Target, a YecA family protein from Roseobacteraceae (possibly a single domain of it): MDQSDQELDRLNALLHALPAENMPMALSELDGYIVGVLACPEMIPPSEWLPQVWGETGEAEFPDQQSAEETVGAVMAHYNSVVEAITGSLWVEPIY

Starting binder, a nanobody of 121 residues: QVQLVESGGGLVQAGGSLRLSCAASGYTSGTLGMGWFRQAPGKEREGVAAMLFFNGEPLYADSVKGRFTISRDKGKNTVYLQMDSLKPEDTATYYCAAISATSSIITISQWGQGTQVTVSS

Co-folded model of the target and the binder:
């Protein structure tokens, strides 16, 4: 069960490794951003929202291809975990 | 501020069908989707079906899977609940609800006034 904490720590490290001058998202900003992308009347595909994670220009500067694949994969895994959390909690909230 | 208006409720014999509609006056920022909830006398309100806008895949309570179908008319801001093979235990007031999220916390941001569904044996 601590596997999700390890995944979040790794994602946080990957985000911090991005060039600071591009102002990439911190982990805390990423959560709010993903929720905002999901809370839209129309679906927004990853090709439209991912670039903003890397920085204000949407340009990604990765040290190498392996780093790029790992970072994109970690962000997408987190996106999917947020989707699962939302769908899994739908019936849990008290309804009054 | 979303206004939700349900319609389509009524009295039906067991095994019959009804189609509920929920018209929304427009969605506010932060709305993830729409859902149907129901409350029988003396019971807590429970979720029945939901449609989340970001993937369009419906969610159903186990008690209604295979019998109920939620759908959306994108052009009219309207969500429907097709209820087939109705049972007396489906008798309840059915409420439309706007589903919203803040930092992954799901809340019901707006409720409709409800429409009564009564299934006689």

The site on the target combines helical residues, among them Asp31, Val35, Leu38, Ala39 and much of the stretch from Tyr79 to Trp91, with two loop segments, Cys40 to Ile44 and Val92 to Tyr96. All structures and binding effects described here are computed, and none has been measured.

Numbering runs sequentially along each chain rather than by an antibody scheme. Every swap is in the binder, and each mutant is built on and compared with the incumbent, the best design so far. The first incumbent is the starting nanobody, for which no reliable bound arrangement is predicted.

## Mutant 1

Problem. What happens with F54Q/S103T, in CDR2 and CDR3?

Solution. Computed binding goes down. Gln54 trades an aromatic ring for an amide, and Thr103 adds a methyl beside the hydroxyl. Neither design settles convincingly on the target, so contacts cannot explain the drop.

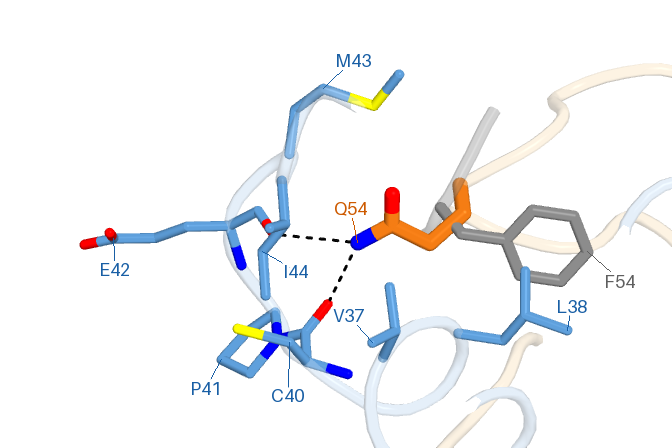
Binder swap F54Q near target Leu38 and Cys40 to Ile44, with the old side chain gray, the new one orange and target residues blue. These views use one predicted model apiece and draw its polar contacts as dashes; the discussion ignores those that don't recur across predictions.

## Mutant 2

Problem. How does L32I/N55L, in CDR1 and CDR2, compare?

Solution. Computed binding stays about level. Ile32 moves a branch closer to the backbone, while Leu55 replaces a polar group with hydrocarbon. The placement remains uncertain, and the starting design stays.

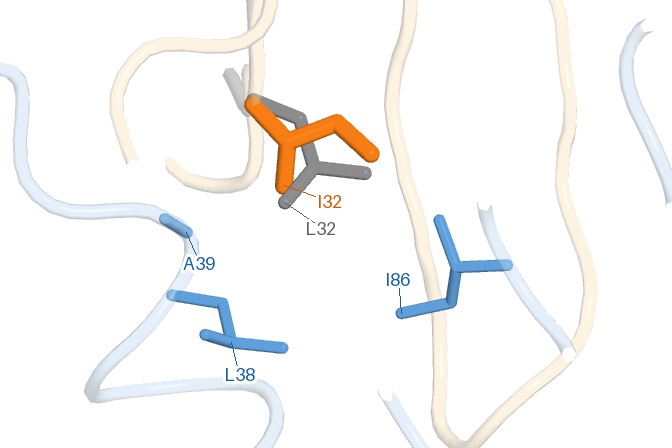
Binder swap L32I with target Leu38, Ala39 and Ile86.

## Mutant 3

Problem. F53M/I99W puts a flexible chain in CDR2 and a large ring in CDR3. What follows?

Solution. The pair lowers computed binding. With no dependable model of the complex, neither the lost Phe53 ring nor the added Trp99 bulk can be blamed.

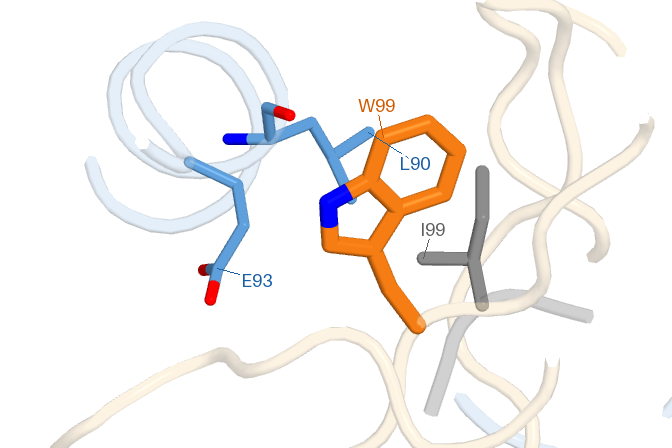
Binder swap I99W with target Leu90 and Glu93.

## Mutant 4

Problem. What is the effect of L32N/S104G?

Solution. Computed binding falls. Asn32 makes a hydrophobic CDR1 position polar, and Gly104 allows CDR3 more freedom. Either could be costly, but there are no trustworthy contacts to consult.

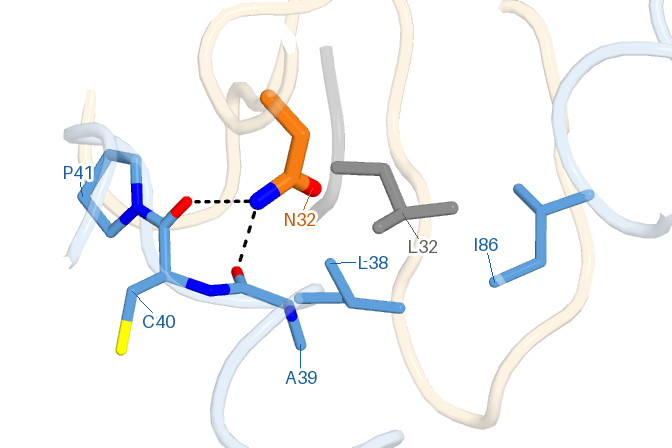
Binder swap L32N with target Leu38 to Pro41 and Ile86.

## Mutant 5

Problem. F53L/A101F removes a ring from CDR2 and adds one to CDR3. How does it fare?

Solution. It takes computed binding down, and the docking is still unresolved. Both mutants lacking the binder's Phe53 have lost ground, though each carries a second swap.

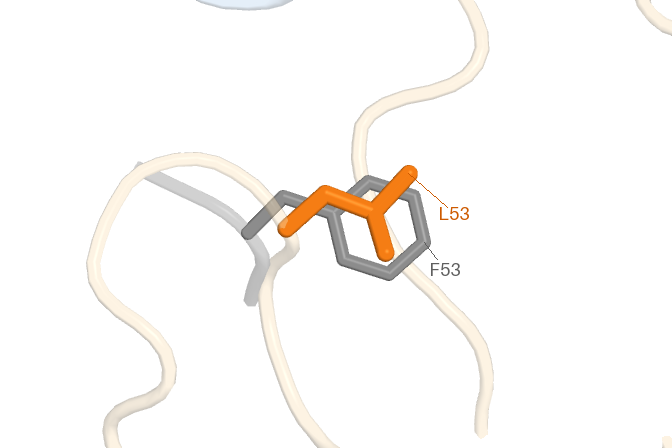
Binder swap F53L, with the old binder laid onto the new pose and no target residue near enough to draw.

## Mutant 6

Problem. What does L59I/I106S do?

Solution. Computed binding hardly moves. Ile59 reshapes a CDR2 side chain, and Ser106 makes a CDR3 position small and polar. Without a settled interface, this says little about whether either position matters. The starting design remains the incumbent.

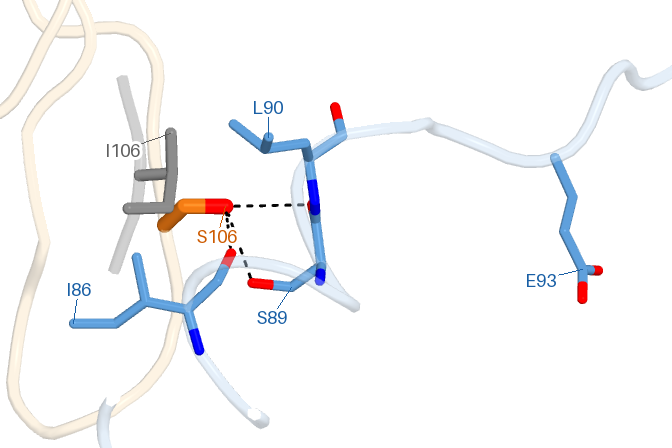
Binder swap I106S with target Ile86, Ser89, Leu90 and Glu93.

## Mutant 7

Problem. What comes of L32I/F54Q/S103T, one swap in each CDR?

Solution. Computed binding goes up, and a credible complex appears. The binder's Ile32 rests against target Leu38, Ala39 and Ile86. Its Gln54 lies against target Leu38, Met43 and Ile44 and hydrogen-bonds to the backbone of Cys40, Glu42 and Ile44, which a phenylalanine side chain cannot do. Binder Thr103 only grazes target Asp31 and Val35.

This design differs from mutant 1 by L32I alone, so Ile32 makes the difference in this background. Yet it brought no gain alongside N55L, suggesting that it needs Gln54, Thr103 or both. All three swaps carry forward.

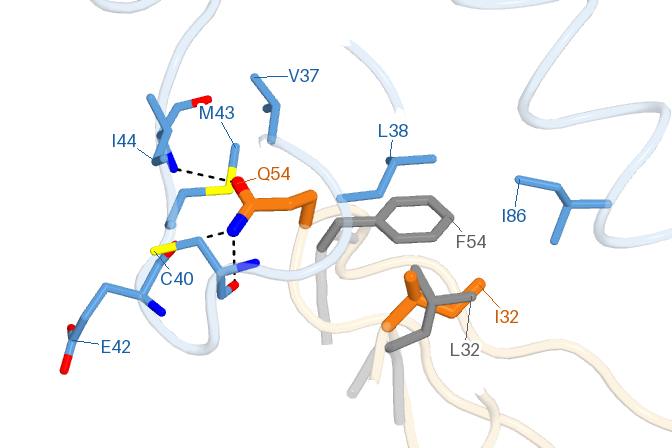
Binder swaps F54Q and L32I with target Leu38, Cys40, Glu42 to Ile44 and Ile86.

## Mutant 8

Problem. G56P/I105R restricts the CDR2 backbone and adds a positive charge to CDR3. What is the result?

Solution. Computed binding rises sharply. Binder position 56 has no lasting target contact as either glycine or proline. Ile105 had none either, whereas Arg105 brushes target Ile86, Ser89 and Glu93.

Packing also shifts elsewhere. Binder Phe37, Ala61 and Ala101 gain target Leu90, Trp91 and Ile86, respectively, while binder Ile32 leaves Ile86 and Ile99 leaves Leu90. Proline may steady the loop, and arginine may suit the acidic Glu93, but their contributions cannot be separated. Both enter the incumbent.

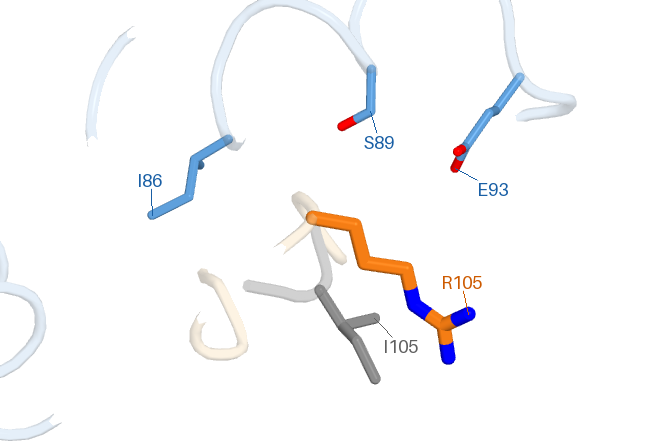
Binder swap I105R with target Ile86, Ser89 and Glu93.

## Mutant 9

Problem. How does the binder respond to G30N/L52G/T103V?

Solution. Computed binding goes down steeply, and the model no longer places the binder reliably. In the incumbent, Gly30 and Leu52 just reach target Ala39 and Thr87, respectively, and Thr103 sits against target Asp31 and Val35. Exchanging glycines in and out could alter the shapes of CDR1 and CDR2, but no single swap is isolated.

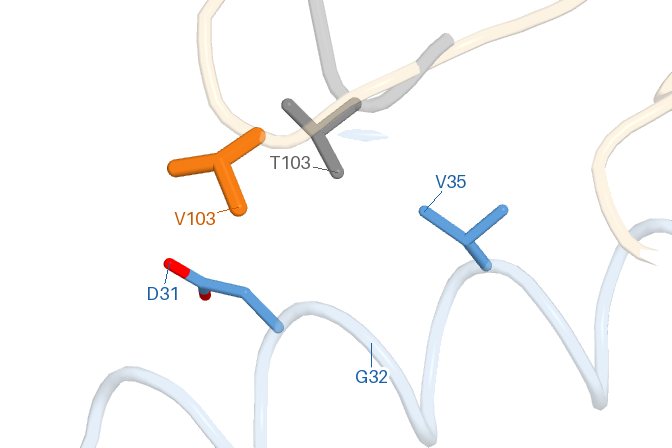
Binder swap T103V with target Asp31, Gly32 and Val35.

## Mutant 10

Problem. Both swaps in Q54E/L59I nearly preserve side-chain size. What do they do?

Solution. They cause a large fall in computed binding, with no clear docking left. Binder Gln54 had hydrogen-bonded to the backbone of target Cys40, Glu42 and Ile44. Glutamate cannot donate hydrogen bonds to backbone carbonyls, and it brings a negative charge near Glu42. That is a plausible cause, although the binder also gives up Leu59, which lay against target Thr87 and Trp91.

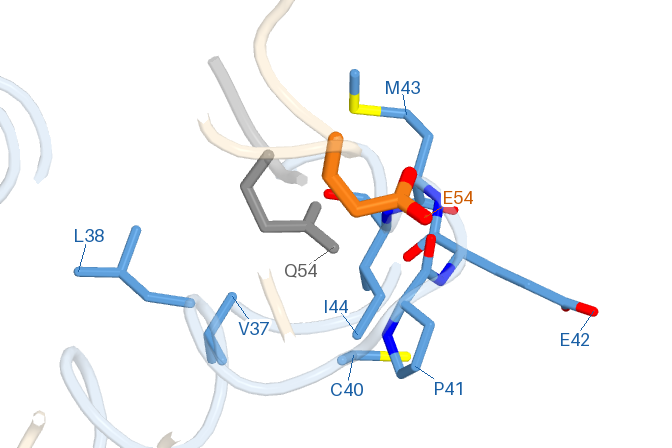
Binder swap Q54E, laid onto the earlier design's pose, with target Val37, Leu38 and Cys40 to Ile44.

## Mutant 11

Problem. I32L/F53W restores the original CDR1 residue and enlarges a CDR2 ring. Where does computed binding go?

Solution. It goes far down. Binder Leu32 keeps target Leu38 and Ala39 and adds Ile86, while Trp53 covers target Cys40 and Pro41 just as Phe53 did. Binder Ile99 also regains target Leu90. These contacts do not explain the loss, although a cost for Leu32 would agree with the difference between mutants 1 and 7.

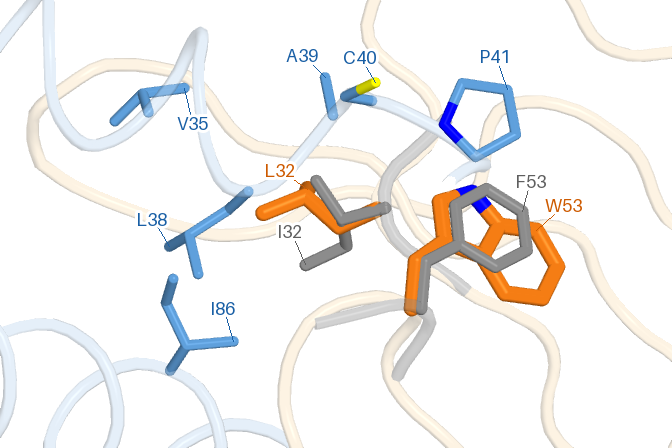
Binder swaps F53W and I32L with target Val35, Leu38 to Pro41 and Ile86.

## Mutant 12

Problem. What follows from F53Y/L59I, both in CDR2?

Solution. Computed binding drops heavily, although each new residue keeps its predecessor's target partners: Cys40 and Pro41 for Tyr53, Thr87 and Trp91 for Ile59. The contacts change elsewhere. Binder Phe37, Ala61 and Ala101 lose target Leu90, Trp91 and Ile86, while binder Ile32 and Ile99 return to Ile86 and Leu90. This reverses the shift in mutant 8, suggesting that small shape changes can alter how the whole nanobody sits.

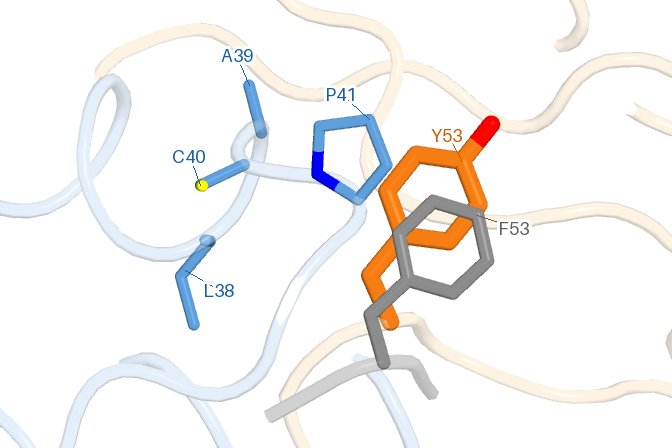
Binder swap F53Y with target Leu38 to Pro41.

## Mutant 13

Problem. P56G/T103V returns glycine to CDR2 and replaces a CDR3 hydroxyl with a methyl. What happens?

Solution. Computed binding is much lower. Binder position 56 still makes no steady contact, and Val103 keeps target Asp31 but loses Val35. The wider packing reverts just as in mutant 12. A looser CDR2 or a poorer fit at 103 could be responsible, and the pair does not tell us which.

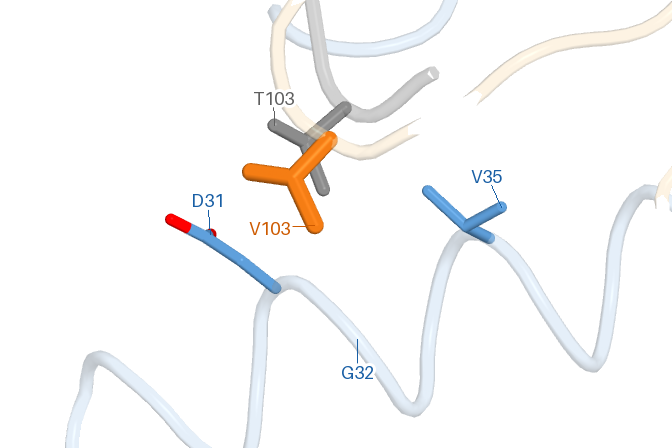
Binder swap T103V beside target Asp31, Gly32 and Val35.

## Mutant 14

Problem. What is the outcome of P56F/I106H, which puts aromatic rings in CDR2 and CDR3?

Solution. Down goes computed binding, by a wide margin, despite some new contacts. Binder Phe56 reaches target Met43. His106 keeps Ile106's packing against target Ile86, Ser89 and Leu90, and hydrogen-bonds to Ser89 and the Ile86 backbone, but it loses Ile95.

Binder Phe37 also leaves target Leu90 and Ile95, and Ala61 leaves Trp91, while Ile99 regains Leu90. The new contacts may be poor compensation for disturbing this hydrophobic patch, and losing Pro56 may contribute too.

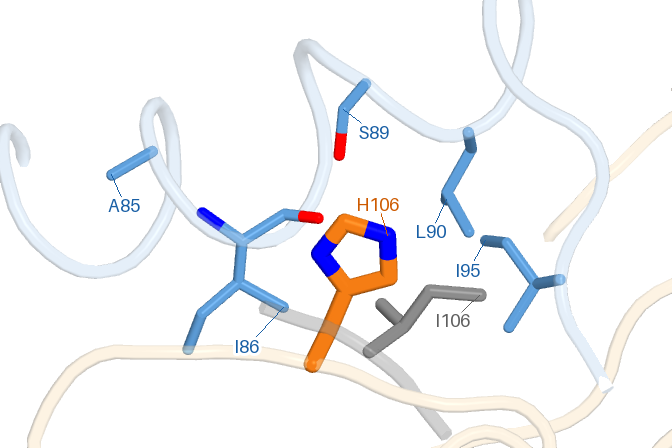
Binder swap I106H with target Ala85, Ile86, Ser89, Leu90 and Ile95.

## Mutant 15

Problem. How does N55L/T103P, which removes two polar side chains, perform?

Solution. Computed binding goes up. Binder Asn55 only skimmed target Leu38, Tyr79 and Val83, whereas Leu55 packs against Val83, a natural hydrophobic partner. Pro103 retains threonine's contacts with target Asp31 and Val35, so these need no hydroxyl, and its ring may help hold CDR3 in shape. The credit belongs to the pair, and both swaps join the incumbent.

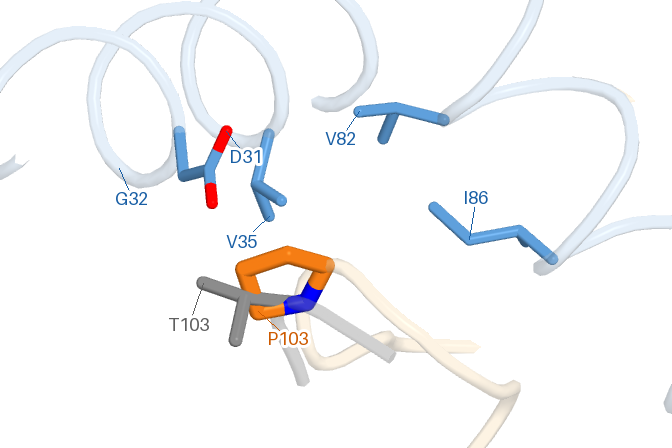
Binder swap T103P with target Asp31, Gly32, Val35, Val82 and Ile86.

## Mutant 16

Problem. L52E/R105Y adds a negative charge to CDR2 and removes a positive one from CDR3. What results?

Solution. Computed binding plunges, and the binder's placement becomes uncertain. In the incumbent, Arg105 hydrogen-bonds to the backbone of target Pro94, and Leu52 lightly touches target Thr87. Tyrosine may be unable to reproduce that bond, and both swaps make the binder more negative against an acidic target. Either could account for the loss.

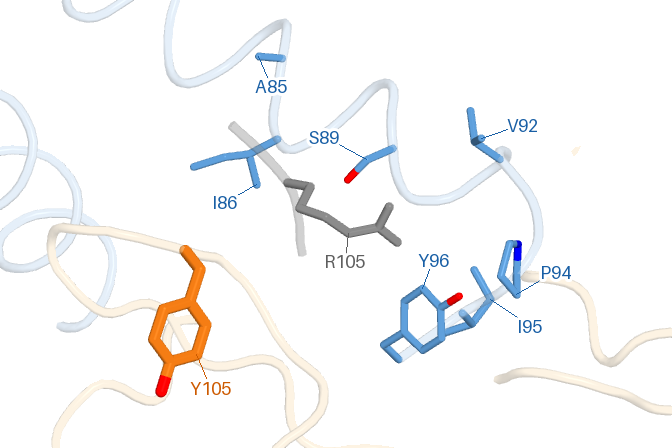
Binder swap R105Y, laid onto the earlier design's pose, with target Ile86, Ser89 and Pro94 to Tyr96.

## Mutant 17

Problem. What do three larger side chains, G30L/F53Y/L55Y, do?

Solution. Computed binding declines. Binder Leu30 presses on target Ala39, which glycine scarcely reached. Tyr53 keeps target Cys40 and Pro41, and Tyr55 keeps Val83. No contact is lost, so the contacts leave the decline unexplained, and the incumbent stands.

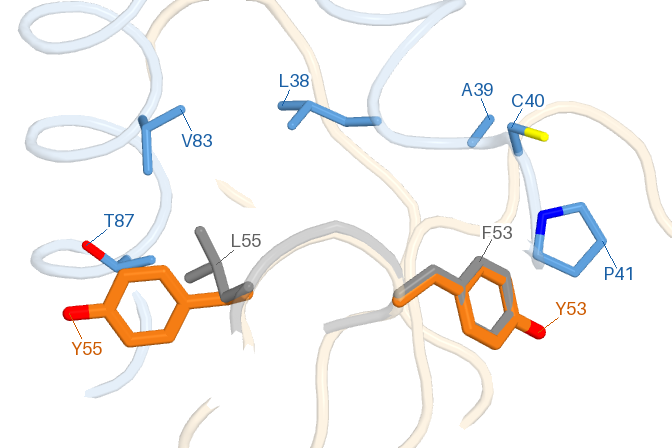
Binder swaps F53Y and L55Y with target Leu38 to Pro41, Val83 and Thr87.

## What the target wants

The best design overall is mutant 15, which carries L32I/F54Q/N55L/G56P/S103P/I105R. Its computed binding is far above that of the start, and its interface is predicted with confidence.

Final sequence: QVQLVESGGGLVQAGGSLRLSCAASGYTSGTIGMGWFRQAPGKEREGVAAMLFQLPEPLYADSVKGRFTISRDKGKNTVYLQMDSLKPEDTATYYCAAISATPSRITISQWGQGTQVTVSS

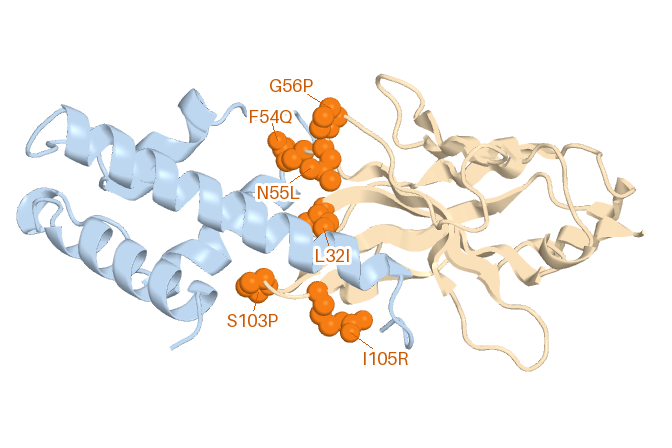
The final complex, with the target pale blue, the binder pale orange and side chains that differ from the start as orange spheres.

Around the target's Leu38 to Ile44, the predictions favor three binder residues: Ile32 against Leu38 and Ala39, Phe53 against Cys40 and Pro41, and Gln54, whose neutral amide bonds to the loop backbone. On the target helices, they favor Leu55 at Val83, Pro103 at Asp31 and Val35, and a small Ala101 at Ile86.

The target's Leu90, Trp91 and Ile95 offer a broad hydrophobic surface. Binder Leu59 and Ile106 cover it, helped by Ala50, Ile108 and framework residues Phe37, Ala61 and Trp111. Hydrogen bonds secure its edge, from binder Ile106 to target Ser89, Arg105 to the Pro94 backbone, and Ile108 to Tyr96, backbone to backbone. Binder Pro56 appears to belong in the design too, perhaps for loop shape. The binder's Glu46 lies near the like-charged target Glu93, a possible liability that no mutant tests.

Since the swaps come in groups, most individual preferences remain inferences. With that limit, the predictions favor avoiding acidic residues at binder positions 52 and 54, replacements for Phe53 or Pro56, leucine at 32, isoleucine at 59, valine at 103 and aromatic rings at 105 or 106. Well-fitted hydrophobic side chains and hydrogen bonds to the target's backbone fare better in these models than added bulk.